Editing a minibinder against the type IV secretion protein Rhs

The target is the type IV secretion protein Rhs from Pseudomonadota, possibly a single domain of it. Its site is a mostly helical surface of aromatic and aliphatic side chains, with arginines alongside. The binder has 64 residues, arranged as an N-terminal loop and three helices.

Target sequence: MPESQASCTKDSEVDKNIREARNHYNPFWFYDQVRNKGPWDYKQQGAQYQDLGNFNYGATGAAFGFPDTILYRMAGWAQRQAGTSKPAWGHPLGSSPYGDDPDDQEQIRHGIEYARCRCPS

Starting binder: FVFNDPNDQSFLALAIAAKYVYTSGLSVEEIMEKIKKILKKRYGGYDEEDMEELKEFVKELRKQ

All structures and outcomes here are computed, and none has been confirmed by experiment. Each step edits the template, meaning the best binder so far, and is judged against it. Target residues are labelled as such; all others are the binder's.

1. Q: What does A15I do in helix 1?
A: It brings a large predicted gain and becomes the template. Alanine only grazes target P27, F66 and M74, whereas isoleucine rests against target P27, F30 and Y31, probably filling a hydrophobic gap. K19 and Y22 also gain hydrogen bonds to the target backbone.

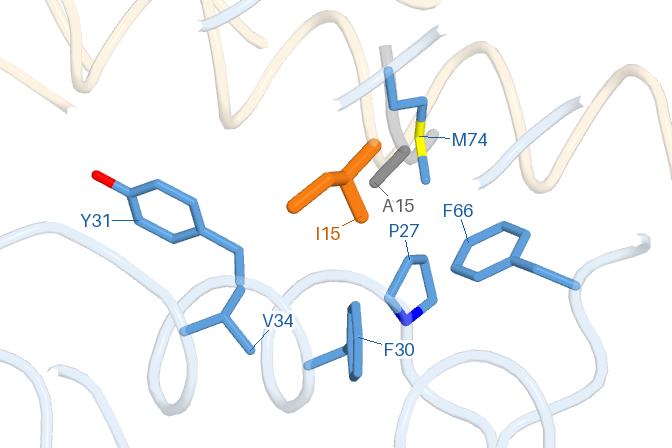
A15I near target P27, F30 and Y31, with the old side chain gray, the new one orange and target residues blue. Here and below, any dashes link polar atoms that lie close in one sampled model; the text goes by what most predictions agree on, which may be fewer bonds.

2. Q: How do F1Y and D5T fare in the N-terminal loop?
A: Computed binding holds level, and the template stays. Residue 1 trades hydrophobic partners for polar ones, including hydrogen bonds to target D41 and the backbone of target K43. T5 reaches target A78. The loop rearranges without evident benefit.

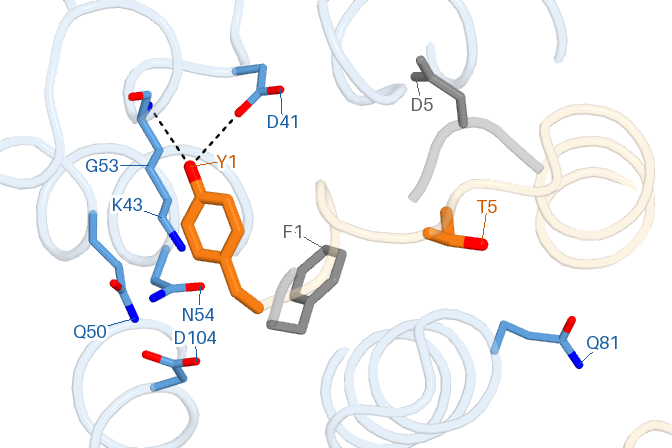
F1Y and D5T, with target D41, K43, N54 and Q81.

3. Q: What follows from L14Y in helix 1 and Q64E at the C-terminus?
A: The result is a large predicted loss, so neither is kept. Y14 hydrogen-bonds to target W77 but gives up leucine's contact with target M74, while E64 forms a salt bridge with target R73. K19 and Y22 lose their hydrogen bonds to the target backbone, suggesting that the bulky ring displaces helix 1, though either edit could be responsible.

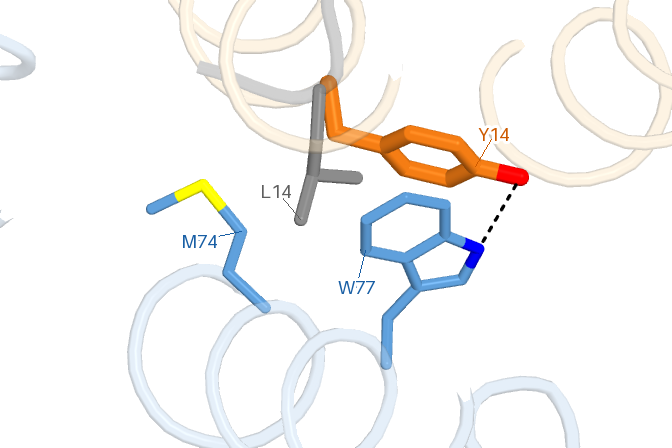
L14Y beside target M74 and W77.

4. Q: What about A18G in helix 1 with E60K in helix 3?
A: Computed binding goes down sharply, and the template stands. Residue 18 still skims target F66 and I70, and residue 60 still touches target L93, so contacts explain little. Glycine may loosen the helix, or lysine may be repelled by target R73.

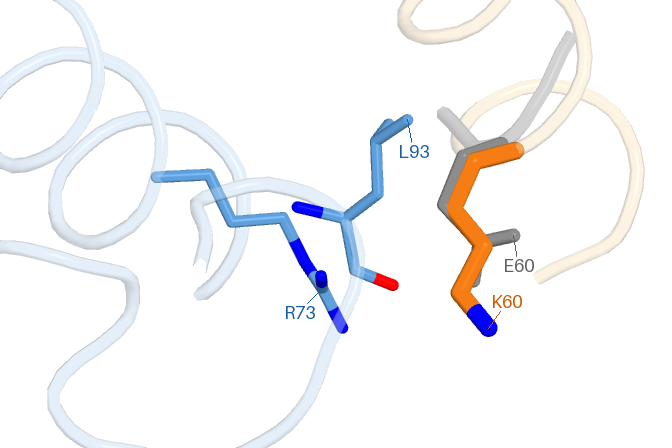
E60K with target R73 and L93.

5. Q: How does the binder respond to Y43K in helix 2 and L54R in helix 3?
A: It takes a large predicted loss, and the pair is dropped. Residue 43 loses a faint contact with target Y31, while R54 lies against target W77 as leucine did. The added charges may disturb packing between the binder's helices, but the contacts do not settle this.

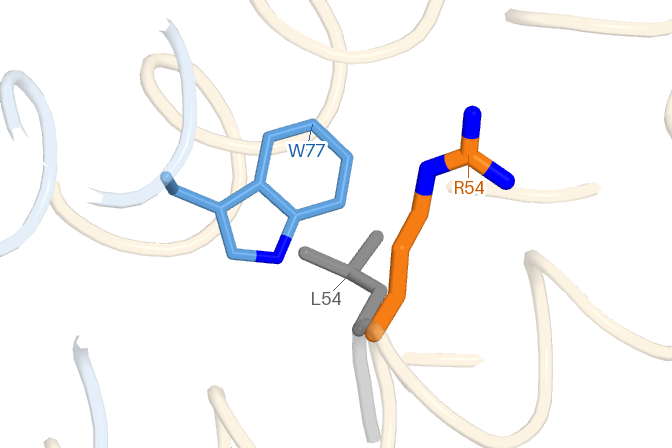
L54R next to target W77.

6. Q: What happens with L12I and L14I, both in helix 1?
A: Computed binding goes down, so both leucines stay. Residue 12 still meets target F28 and Y31, and residue 14 still meets target M74 and W77, although F57 loses target M74. Isoleucine branches close to the backbone, which may suit one or both positions less well.

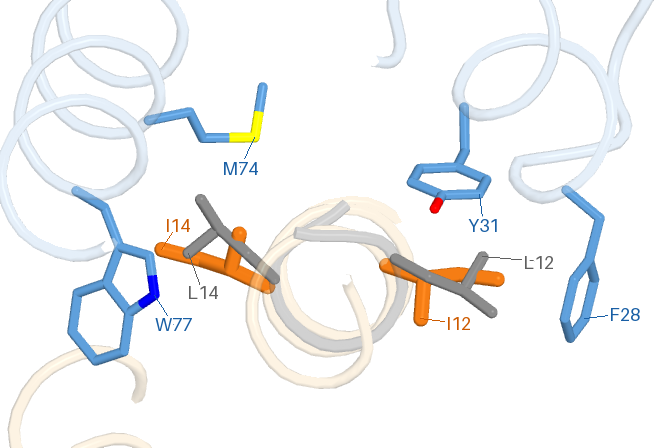
L12I and L14I with target F28, Y31, M74 and W77.

7. Q: And L12F in helix 1 with L54I in helix 3?
A: The prediction is about even, leaving the template in place. F12 retains target F28 and Y31, and I54 retains target W77. Both positions seem to accept some variation in hydrophobic shape.

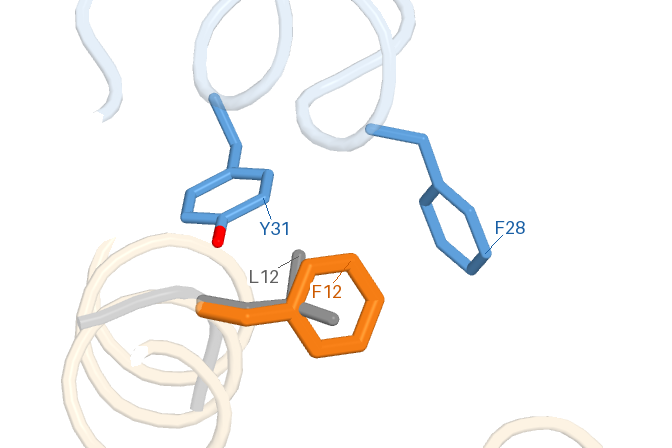
L12F beside target F28 and Y31.

8. Q: What comes of F1M in the loop and D8E in helix 1?
A: Computed binding hardly moves, and neither is adopted. M1 has no stable contact, whereas F1 touched target Y57, A75, A78 and I108. Residue 8 loses its backbone hydrogen bond to target Y31. The extensive contacts of F1 apparently contribute little.

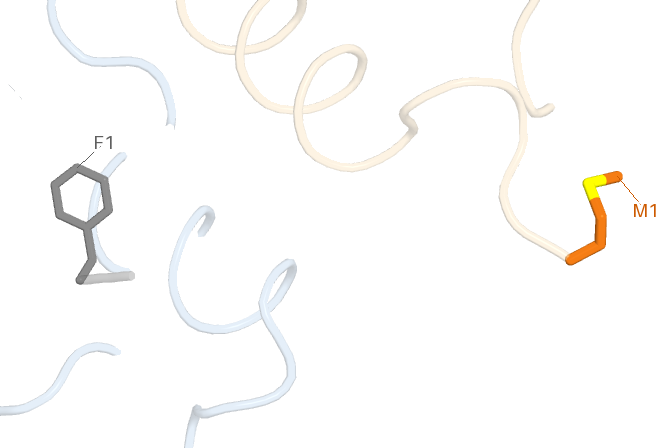
F1M, with the old binder overlaid on the new pose and no target residue near enough to draw.

9. Q: What does L61R do near the end of helix 3?
A: This single edit causes a large predicted loss and is discarded. Leucine only brushes target I70 and R73, yet the variant cannot be placed reliably, so its contacts are unknown. A positive charge near target R73, or the removal of hydrophobic support within the binder, could explain it.

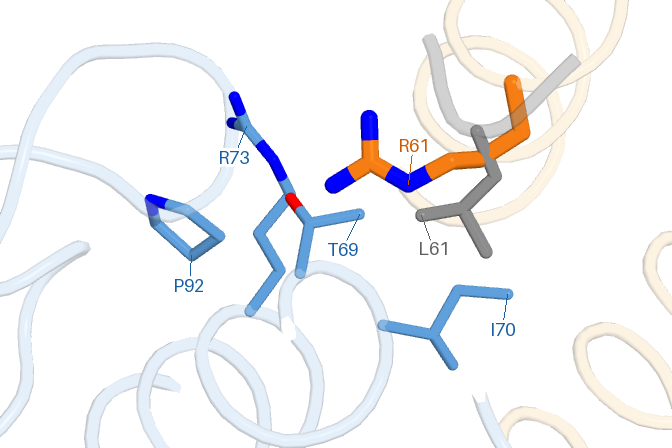
L61R overlaid on the earlier design's pose, with target T69, I70, R73 and P92.

10. Q: How do N4E in the loop and L14A in helix 1 turn out?
A: Computed binding goes up, and both enter the template. Residue 4 eases away from target A82. A14 lets go of target M74 but keeps target W77, to which S10 gains a backbone hydrogen bond. A smaller residue 14 may let the helix settle, though its effect is not isolated.

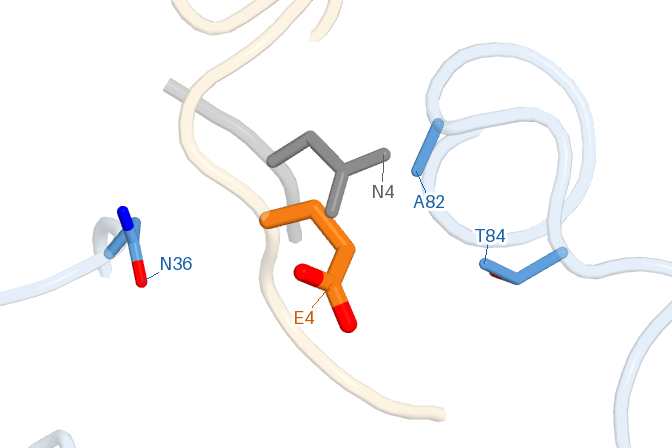
N4E with target N36, A82 and T84.

11. Q: What is the effect of F57Y in helix 3?
A: One added hydroxyl produces a large predicted loss, so phenylalanine stays. The ring keeps target R73, M74, W77 and P92 but loses target L93, and K19 loses its bond to the backbone of target Y25. This largely nonpolar pocket probably offers the hydroxyl too little room or no partner.

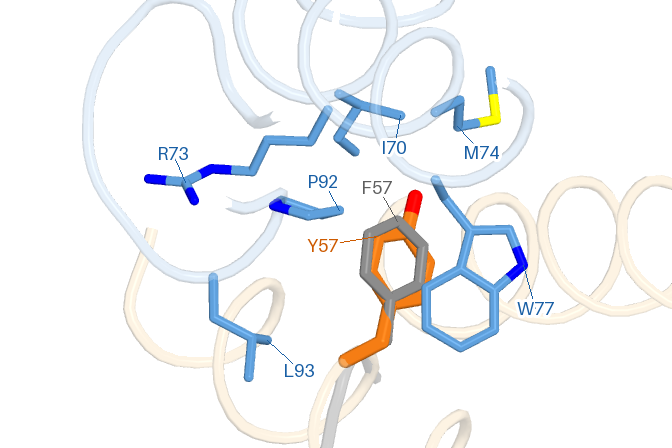
F57Y among target R73, M74, W77, P92 and L93.

12. Q: What do D8I and I15F do in helix 1?
A: Computed binding goes down steeply, and both are set aside. D8 had only light contacts, while I15 nestled among target P27, F30, Y31 and M74. The variant has no dependable placement. Phenylalanine may overfill that pocket, but D8I could share the blame.

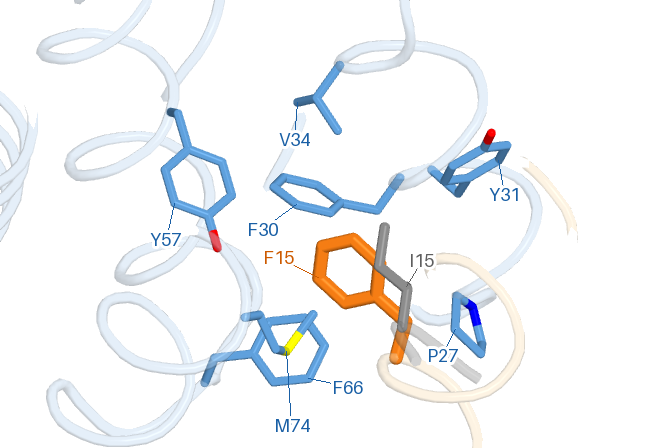
I15F with target P27, F30, Y31 and M74.

13. Q: Where do A14L and K19A, both in helix 1, lead?
A: They lead to a predicted loss, and the template is unchanged. Leucine regains target M74, while the backbone bond from S10 to target W77 disappears. A19 still touches target P27 but lacks lysine's hydrogen bond to target Y25. Either change could matter.

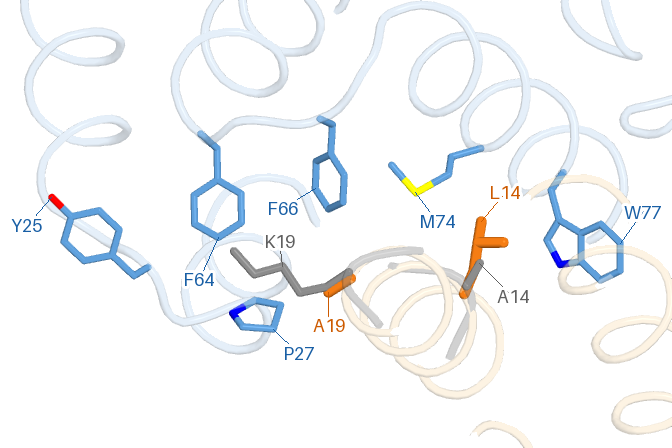
K19A and A14L with target Y25, P27, M74 and W77.

14. Q: What results from R42M in helix 2 and E60D in helix 3?
A: A large predicted loss rules the pair out. M42 leans on target F28, which arginine only skimmed. The shorter D60 keeps the salt bridge to target R73 but no longer lies along it, and Q64 loses a hydrogen bond to target T69. These modest shifts do not clearly explain the drop.

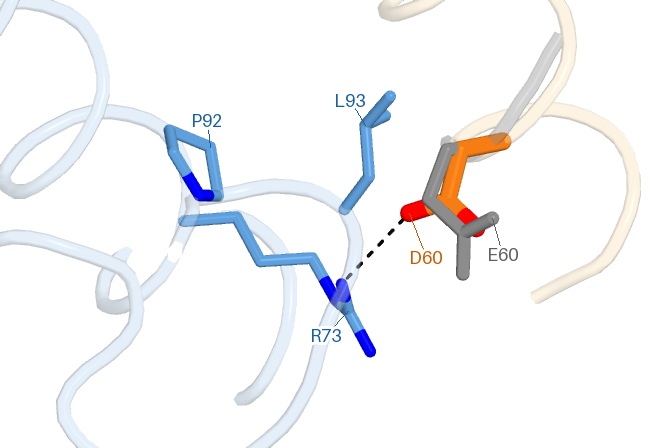
E60D near target R73, P92 and L93.

15. Q: How about F11N in helix 1 with R42K in helix 2?
A: The pair yields a predicted gain and is carried forward. N11 keeps target Y31 and A78 but releases target V34, and K42 remains peripheral. F3 gains a backbone hydrogen bond with target N36 and contacts with target Y31 and Y57. Removing the ring may make room for the loop, though neither edit is tested alone.

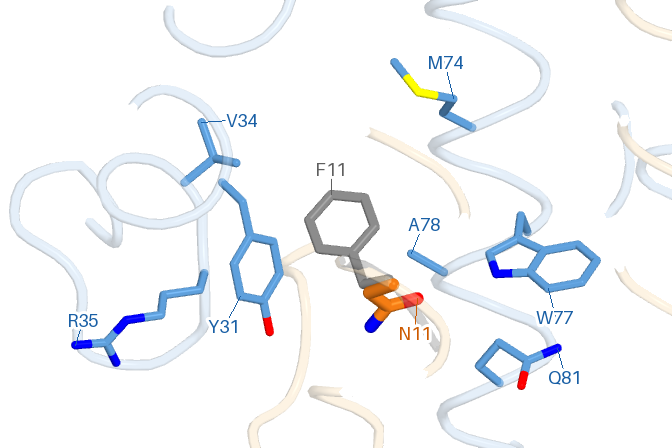
F11N among target Y31, V34, M74 and A78.

16. Q: What do F1Y in the loop and K19S in helix 1 bring?
A: Computed binding is essentially unchanged, and the template is retained. Y1 shifts toward target V34, D41 and K43. S19 loses the bond to target Y25 but touches target P27 and F66. That bond seems dispensable, which points tentatively to A14L in step 13.

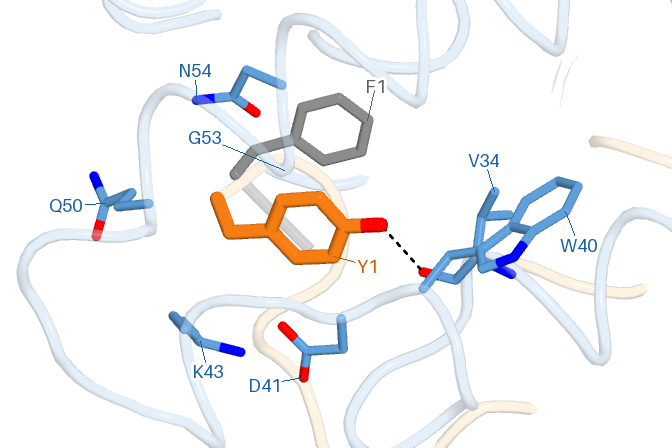
F1Y with target V34, D41, K43 and N54.

17. Q: What happens with Y22V in helix 1 and E60V in helix 3?
A: Computed binding goes up, making this the template. V22 keeps target F66 and P67 without tyrosine's hydrogen bond to the backbone of target F64. V60 keeps target R73 and L93 without the salt bridge. Q64 gains target R73, and F1 sheds contacts. Compact nonpolar side chains may suit these edges, but the credit cannot be divided.

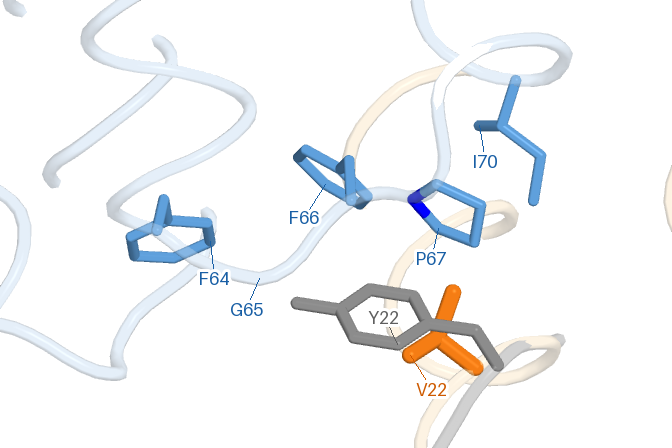
Y22V beside target F64, G65, F66 and P67.

18. Q: How do F3E in the loop and D50I in helix 3 fare?
A: There is no clear predicted change, so neither is kept. Residue 3 has no lasting target contact before or after, and I50 only just reaches target W77 and Q81. Both probably lie too far out to matter much.

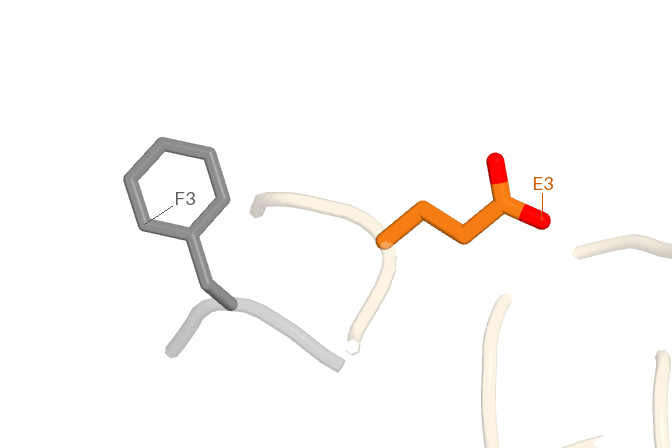
F3E, with the old binder overlaid on the new pose and no target residue within drawing range.

19. Q: What does N7I do at the start of helix 1?
A: Computed binding stays about the same, and asparagine remains. Isoleucine keeps target Q81 and adds target A82, while Q64 loses target R73. Extra nonpolar contact at this rim appears to offer little.

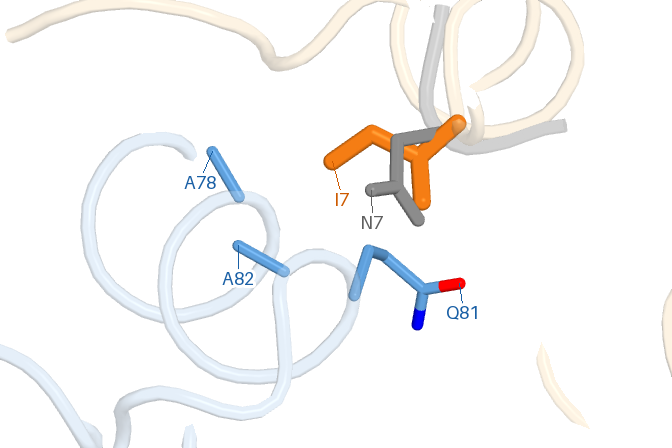
N7I near target A78, Q81 and A82.

The best design is the template from step 17, carrying N4E, F11N, L14A, A15I, Y22V, R42K and E60V. It shows a large predicted gain over the start, and its interface is modelled with confidence.

Final binder: FVFEDPNDQSNLAAIIAAKYVVTSGLSVEEIMEKIKKILKKKYGGYDEEDMEELKEFVKVLRKQ

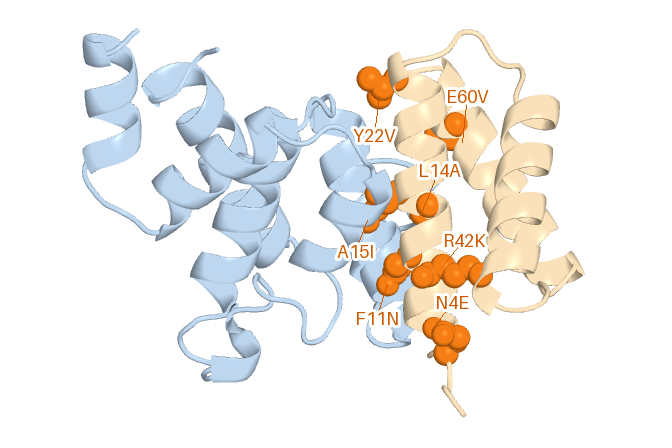
The final complex, with the target pale blue, the binder pale orange and side chains that differ from the start as orange spheres.

The predictions favor a mainly hydrophobic interface carried by helices 1 and 3. The firmest evidence comes from single edits: isoleucine at 15 against target P27, F30, Y31 and M74; phenylalanine at 57 among target R73, M74, W77, P92 and L93; and leucine at 61 beside target I70.

Paired edits suggest, less certainly, a small residue at 14 against target W77, alanine at 18, hydrophobic residues at 12 and 54, and valines at 22 and 60. Position 11 accepts asparagine in place of an aromatic ring. The N-terminal loop lies outside the final interface, and added hydrogen bonds or salt bridges do not reliably raise computed binding.

The predictions argue against tyrosine at 57 and arginine at 61. With the doubt that attends paired edits, they also disfavor aromatic rings at 14 or 15, glycine at 18, arginine at 54, and lysine or aspartate at 60.